# Binder substitutions against a DUF3795 domain-containing protein

The target is a DUF3795 domain-containing protein.

Target sequence: MDYVLDGYCGVYCGACPILLATKTGKLEEDQQCYGCKSEKPTGFCETCGIKACAINKEFEFCIQCNKLMACDLMLKFRSDTQYPYGQCVMKNMELIKEIGLPAWLEMQSKRWRCEKCGEPHSWYHETCSQCGQTVKDYKAEL

Starting minibinder sequence: QSLYEALRSASSSSRFRSLARALRREPSSPEDERRAARRFIRPLLASRDDDDDDDDDAHARHRLRQALAQYLLDN

Here is the predicted structure of the unmutated complex.
């Protein structure tokens, strides 16, 4: 089963705590997530209204929608204090539009690694779980 | 983000209030606390979200699952 690391809303799934835990083998099969666009997303992503809208309109990313700046779903998502990484998604989608998805994924795979030991870390890690080095969490991308 | 802070933000959910209550029983050491937390986290990660088909509750549960997964990465 393949990981798919981009989401319709501009999320980089490769630094999601659930996806990272899936890769370490610490999750049972029914807990796993292989990405928003994968064959095995987490239950929230299966019922996500933003994903459903993008699929219905046949968009690869919400930035392709000319109503994005007034989209209530995206405004709610981007302002949700319980999911603060959502504040990063507009910049992500703007960069995807500028440099293309393959280049963006390559940049993201390097961005979310500990600079000292190379271990992947989540959007929310402030220290590397492998070596203890300070890492830059999602706030550095705002 | 600590597990305690994540549980506090989800405290309006009855499903997660029992976990917070169990952890409050004050394990005797940090190792006992980690063991207890792992014991209670796995069933919560396995929960299906089928009856979370709407709004703020579904999103709060997803955020809590992300915090629990991050706890497993760190411990």
């Amino acid at each position: 089963m393949d990981y798919v690391l981009d989401g319709y809303c501009g999320v980089y799934c490769g630094a999601c705590p659930i996806l990272l835990a899936t890769k370490t083998g610490k999750l049972e099969e029914d807990q796993q997530c292989y990405g928003c666009k994968s064959e095995k997303p987490t239950g929230f992503c299966e019922t996500c209204g933003i994903k459903a809208c993008a699929i219905n309109k046949e968009f690869e990313f919400c930035i392709q929608c000319n109503k994005l700046m007034a989209c209530d779903l995206m405004l709610k998502f981007r302002s949700d204090t319980q999911y603060p990484y959502g504040q990063c998604v507009m910049k992500n989608m703007e960069l995807i539009k500028e440099i293309g998805l393959p280049a963006w994924l390559e940049m993201q795979s390097k961005r979310w690694r500990c600079e000292k030991c190379g271990e992947p870390h989540s959007w929310y890690h402030e220290t590397c779980s492998q070596c203890g080095q300070t890492v830059k969490d999602y706030k550095a991308e705002l | 983000q600590s597990l305690y802070e994540a549980l506090r933000s989800a405290s309006s959910s009855s499903r997660f209030r029992s976990l917070a209550r169990a952890l409050r029983r004050e394990p005797s050491s940090p190792e006992d606390e980690r063991r207890a937390a792992r014991r209670f986290i796995r069933p919560l990660l396995a929960s299906r979200d089928d009856d979370d088909d709407d709004d703020d509750d579904a999103h709060a549960r997803h955020r809590l699952r992300q915090a629990l997964a991050q706890y497993l990465l760190d411990n």

All structures and binding effects described here are computed predictions, not measurements.

## D51P, H59R and R65I

With D51P, H59R and R65I, the modelled interaction gets much stronger, and this candidate becomes the incumbent. On binder helix 4, R59 keeps histidine's contacts with target F44 and Y83, reaches F77 and forms a salt bridge with D80. A long cationic side chain plausibly suits this aromatic patch with its acidic edge, though its contribution is not isolated. Binder I65 still meets target I18, and loop position 51 stays out of steady contact.

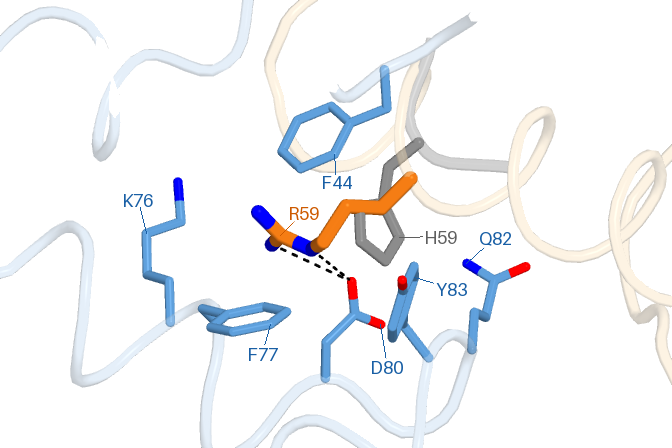
H59R is shown near target F44, F77, D80 and Y83, with the old side chain gray, the new one orange and target residues blue. Throughout, dashed lines are the polar contacts of just the one model drawn; the description keeps to bonds found in a majority of the models.

## F16Y, A60H and Q66V

Combining F16Y, A60H and Q66V weakens the modelled interaction. On binder helix 4, valine cannot make Q66's hydrogen bond to target Y83, a possible cause. Neither Y16 nor H60 of the binder holds a steady target contact. The incumbent stays.

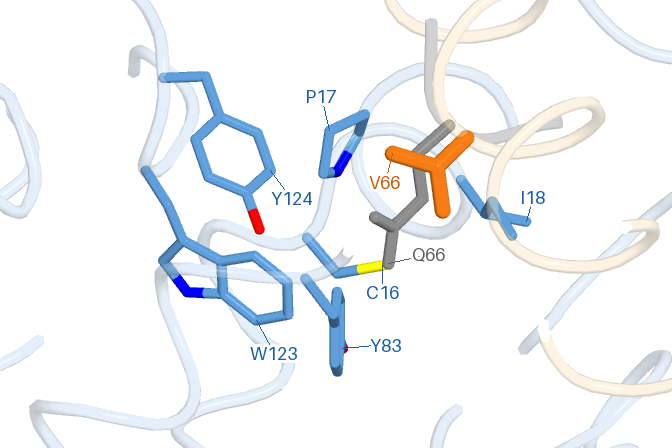
Q66V is shown with target P17, I18, Y83 and Y124.

## R48S and D74W

R48S with D74W gives a weaker modelled interaction, and neither is kept. Serine removes the salt bridge from binder helix 3 to target E46. Near the binder's C-terminus, tryptophan spreads over target H125 and T127 through S129 but gives up the hydrogen bond to H125. The added packing apparently cannot offset these polar losses.

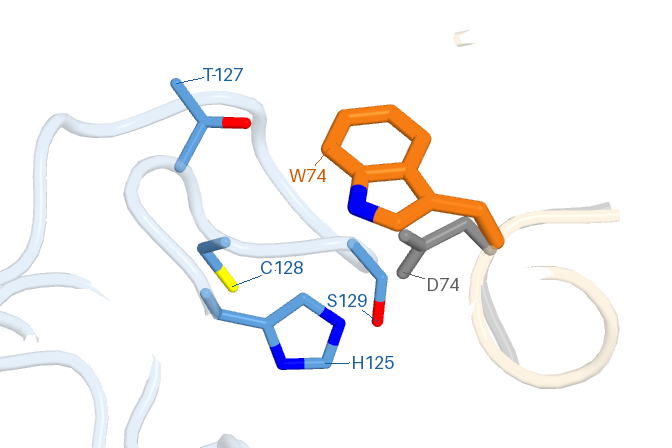
D74W is shown with target H125, T127, C128 and S129.

## L23A and A60H

L23A and A60H make the modelled interaction much stronger, and both join the incumbent. Binder H60 stays against target Q82 and adds a hydrogen bond to D80, while A23, on helix 2, has no steady target contact. The new bond is an appealing explanation, but H60 lacks it alongside F16Y and Q66V, so context seems to matter and L23A may contribute indirectly.

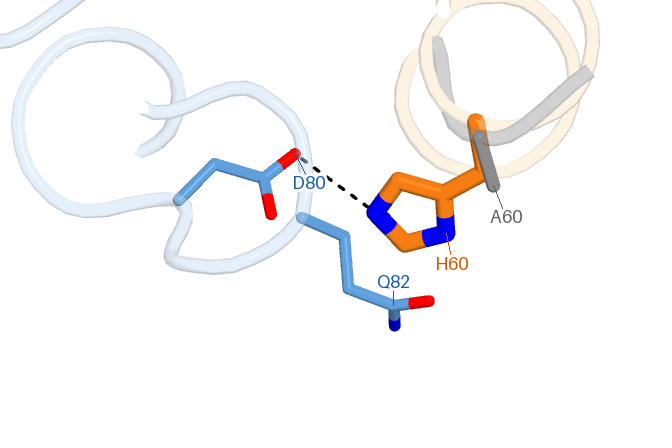
A60H is shown with target D80 and Q82.

## I41K, D55R and D56E

After I41K, D55R and D56E, the modelled interaction is far weaker, so the incumbent stands. Binder position 41 loses target Q31. Position 55 leaves target F44 and the G49 backbone for T47, and binder E56 has no steady partner. The pose shifts, making the charge reversal hard to separate from the lost packing.

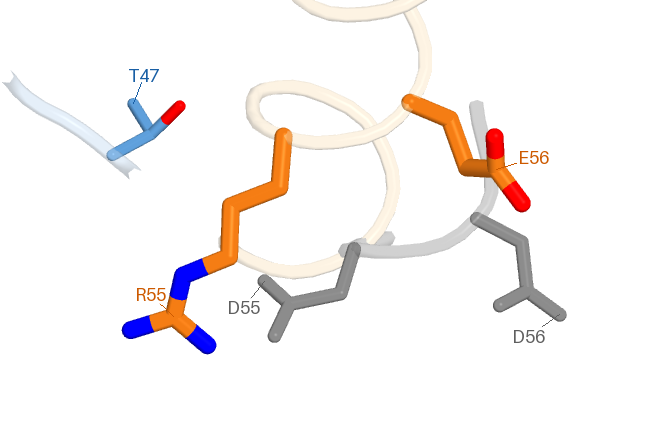
D55R and D56E are shown with target T47, the old binder laid onto the new pose.

## L72I and L73F

The candidate carrying L72I and L73F has a much weaker modelled interaction and is dropped. Binder I72 sits more fully against target K26 and L27, while F73 trades target P17 for T24 and H125. Farther up helix 4, binder D55 loses target F44 and G49, suggesting that reshaping one end disturbs the other.

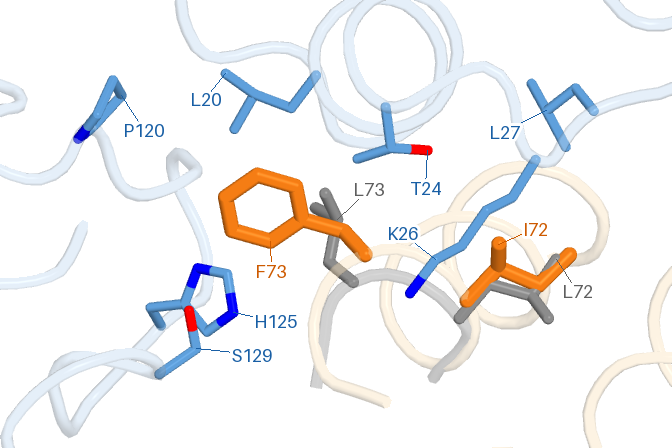
L73F and L72I are shown with target L20, T24, K26, L27 and H125.

## R59W and L72M

R59W and L72M sharply weaken the modelled interaction and are set aside. Tryptophan keeps the contacts with target F44, F77 and Y83 but loses the D80 salt bridge, so aromatic packing alone may be insufficient. Binder M72, now against target K26 and L27, could share responsibility.

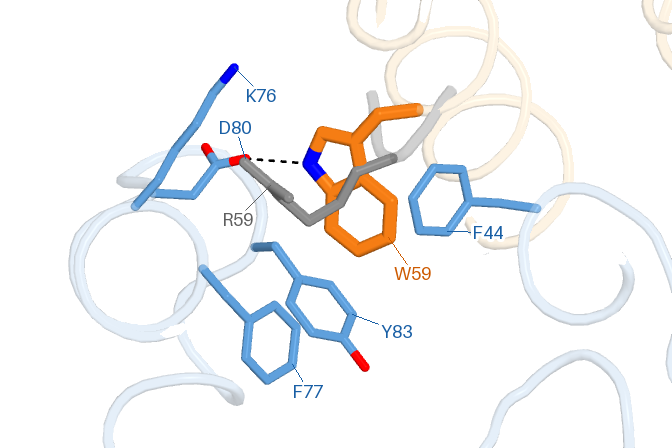
R59W is shown with target F44, F77, D80 and Y83.

## S13D and D74G

Under S13D and D74G, the modelled interaction gets weaker, leaving the incumbent in place. Binder loop position 13 loses its hydrogen bond to target Q82, and position 74 loses its bond to target H125. Both replacements only graze the target, and either loss could matter.

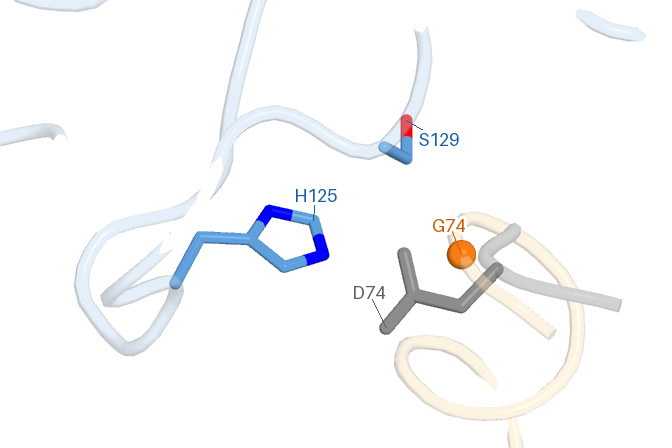
D74G is shown with target H125 and S129.

## D55E, R59Q and L72I

Together, D55E, R59Q and L72I leave the modelled interaction far weaker, and none is adopted. Binder E55 loses aspartate's contacts despite keeping its charge, hinting that length matters. Neutral Q59 still touches target F44 and D80 but lacks the salt bridge and the contacts with F77 and Y83. Binder I72 rests on target K26.

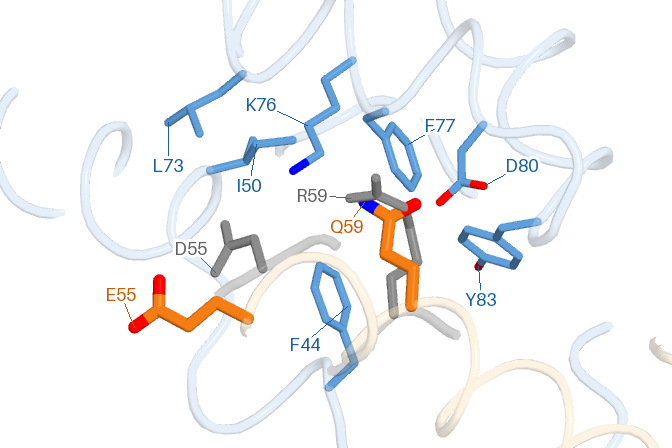
R59Q and D55E are shown with target F44, F77, D80 and Y83.

## S13I and R48N

Pairing S13I with R48N weakens the modelled interaction, and the incumbent remains. Isoleucine has no hydroxyl to bond with target Q82, and asparagine touches target G43 instead of pairing with E46. Both losses echo earlier candidates, though neither is isolated.

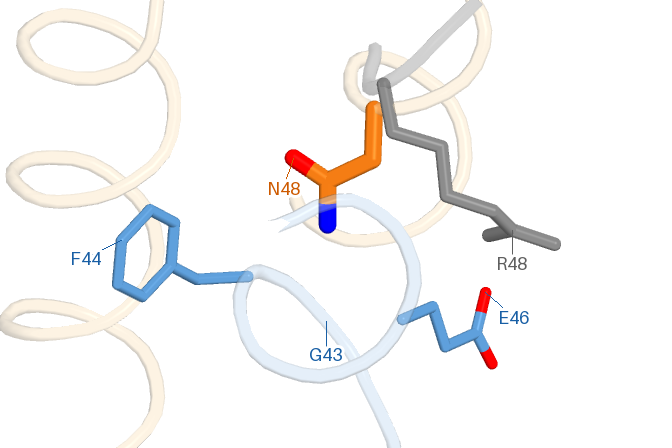
R48N is shown with target G43, F44 and E46.

## S13A, Q70A and L73A

S13A, Q70A and L73A produce a much weaker modelled interaction and are discarded. Binder A13 loses target Q82, A70 loses the hydrogen bond to target S122 and packing against Y124 and H125, and A73 no longer reaches target P17. The pose shifts, perhaps because the shortened side chains no longer brace helix 4.

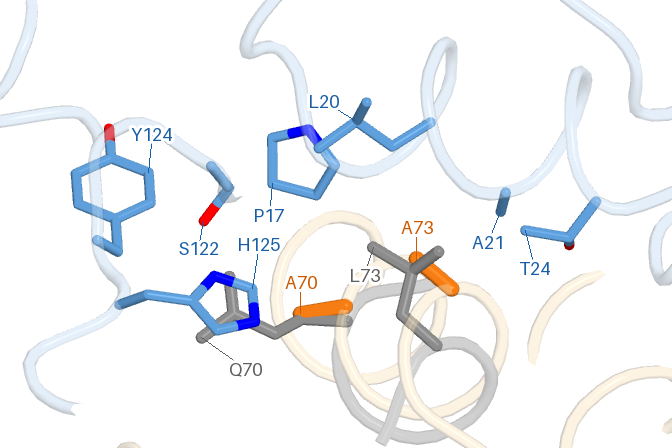
L73A and Q70A are shown with target P17, L20, A21, S122 and H125.

## L45A, R59H and H60A

With L45A, R59H and H60A, the modelled interaction weakens greatly, so the incumbent holds. Binder positions 59 and 60 revert to their starting residues. Target D80 gets a hydrogen bond from binder H59 but loses the salt bridge and the bond from position 60. The loss of binder L45's contact with target Q31 may add to the cost.

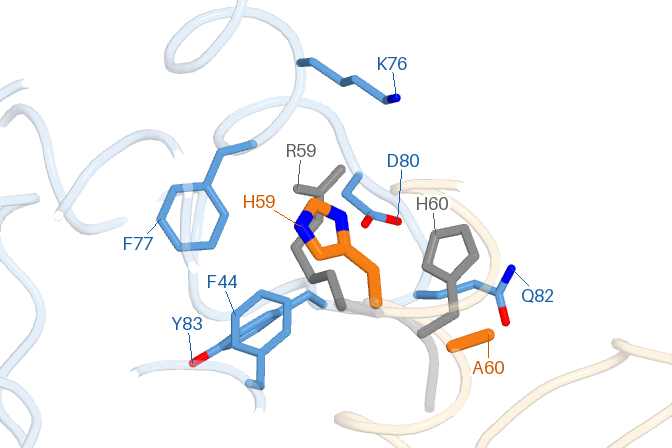
R59H and H60A are shown with target F44, D80, Q82 and Y83.

## Q66M, L73F and D74G

Introducing Q66M, L73F and D74G makes the modelled interaction weaker, and the candidate is dropped. Binder positions 66 and 74 lose their hydrogen bonds to target Y83 and H125, respectively. In a shifted pose, binder F73 leaves target P17 and A21 and extends toward E119, P120 and S129, apparently without compensating.

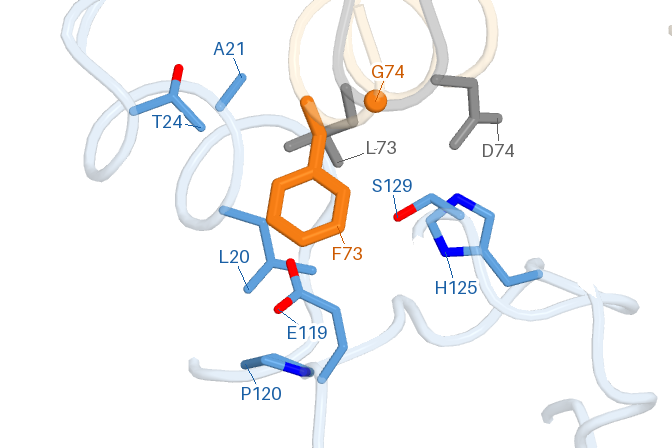
L73F and D74G are shown with target L20, T24, E119, P120, H125 and S129.

## R59H, H60F and I65Y

R59H, H60F and I65Y yield a far weaker modelled interaction and are not kept. Binder Y65 gains hydrogen bonds to target T42 and the Q31 backbone. However, H59 loses the target's aromatic patch and the D80 salt bridge, and F60 cannot hydrogen-bond to D80. These losses plausibly outweigh tyrosine's additions.

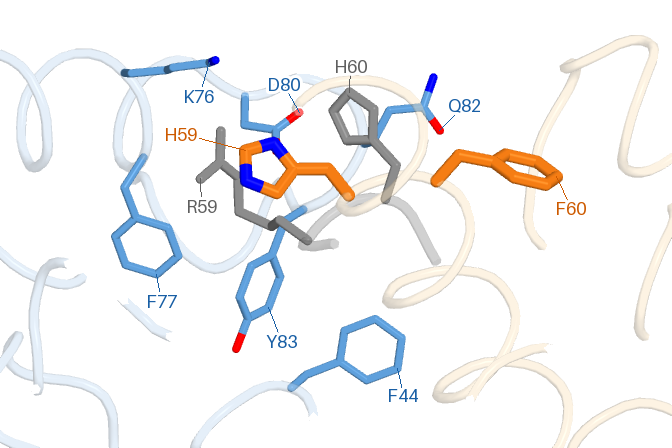
R59H and H60F are shown with target F44, F77, D80 and Q82.

## H62R, Q66M and A69L

For H62R, Q66M and A69L, the modelled interaction is much weaker, and the incumbent stays. No reliable pose emerges, so new contacts cannot explain the result. In the incumbent, binder H62 and Q66 hydrogen-bond to the target's F44 backbone and Y83, respectively. Binder A69 lies against target P17 and I18, where leucine might be too large.

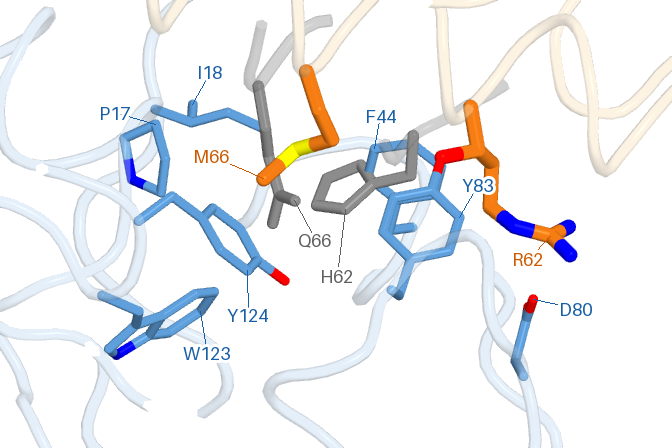
Q66M and H62R are shown with target P17, I18, F44 and Y83.

## A58D, Q70R and L73R

A58D, Q70R and L73R greatly weaken the modelled interaction and are rejected. This candidate's placement is also uncertain. Judging from the incumbent, the substitutions would bring charges near the target's nonpolar F44, P17, L20 and A21, probably a poor match.

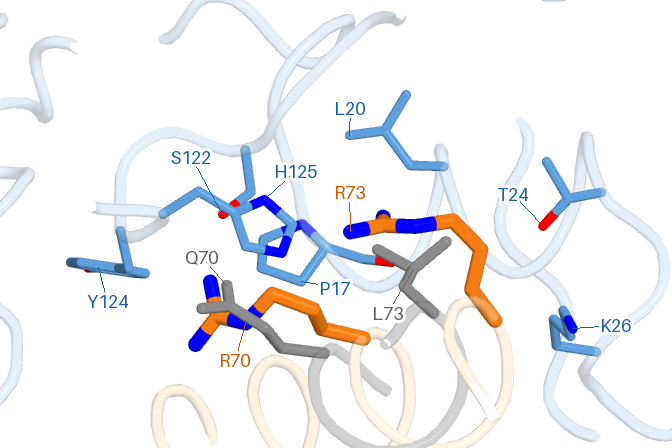
L73R and Q70R are shown with target P17, L20, S122 and H125, the candidate laid onto the earlier design's pose.

## R38T, H60N and Q66V

With R38T, H60N and Q66V, the modelled interaction becomes far weaker, and the incumbent is retained. Each substitution removes hydrogen bonding to the target: R38T at K26 and Q31, H60N at D80, and Q66V at Y83. The cost may be cumulative.

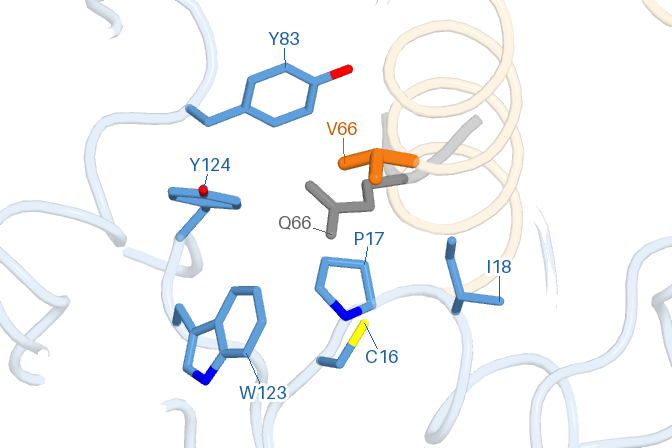
Q66V is shown with target C16, P17, I18 and Y83.

## The resulting design and what the target favors

The best design carries L23A, D51P, H59R, A60H and R65I. Its modelled interaction is much stronger than the starting design's, and its interface is predicted with confidence.

Final sequence: QSLYEALRSASSSSRFRSLARAARREPSSPEDERRAARRFIRPLLASRDDPDDDDDDARHRHRLIQALAQYLLDN

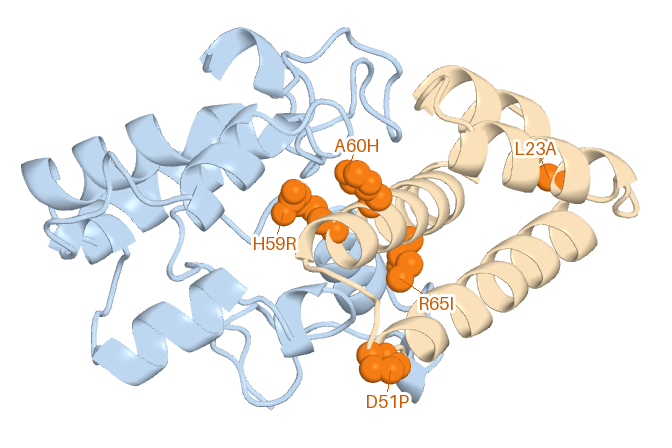
The final complex is shown with the target pale blue, the binder pale orange and side chains that differ from the start as orange spheres.

The predictions favor an interface carried by binder helix 4, although every candidate combines substitutions, so individual preferences remain inferences. The best supported is arginine at 59, spanning target F44, F77 and Y83 while pairing with D80, with binder H60 bonding to the same carboxylate. Every candidate that replaces R59 has a much weaker modelled interaction.

Along the target's nonpolar P17, I18, L20 and A21, the predictions favor the binder's aliphatic I65, small A69 and L73. Around them, they favor hydrogen bonds from binder D55 and H62 to the target's G49 and F44 backbones, and from binder Q66, Q70 and D74 to target Y83, S122 and H125, respectively. Binder helix 3 adds support, with R38 at target K26, I41 and L45 on target Q31, and R48 paired with target E46, while binder S13 bonds to target Q82.

The predictions argue against trading these polar contacts for hydrophobic bulk, changing D55's length or charge, or placing alanine, phenylalanine or arginine at binder position 73. Candidates that add packing while giving up existing hydrogen bonds or salt bridges repeatedly model as weaker.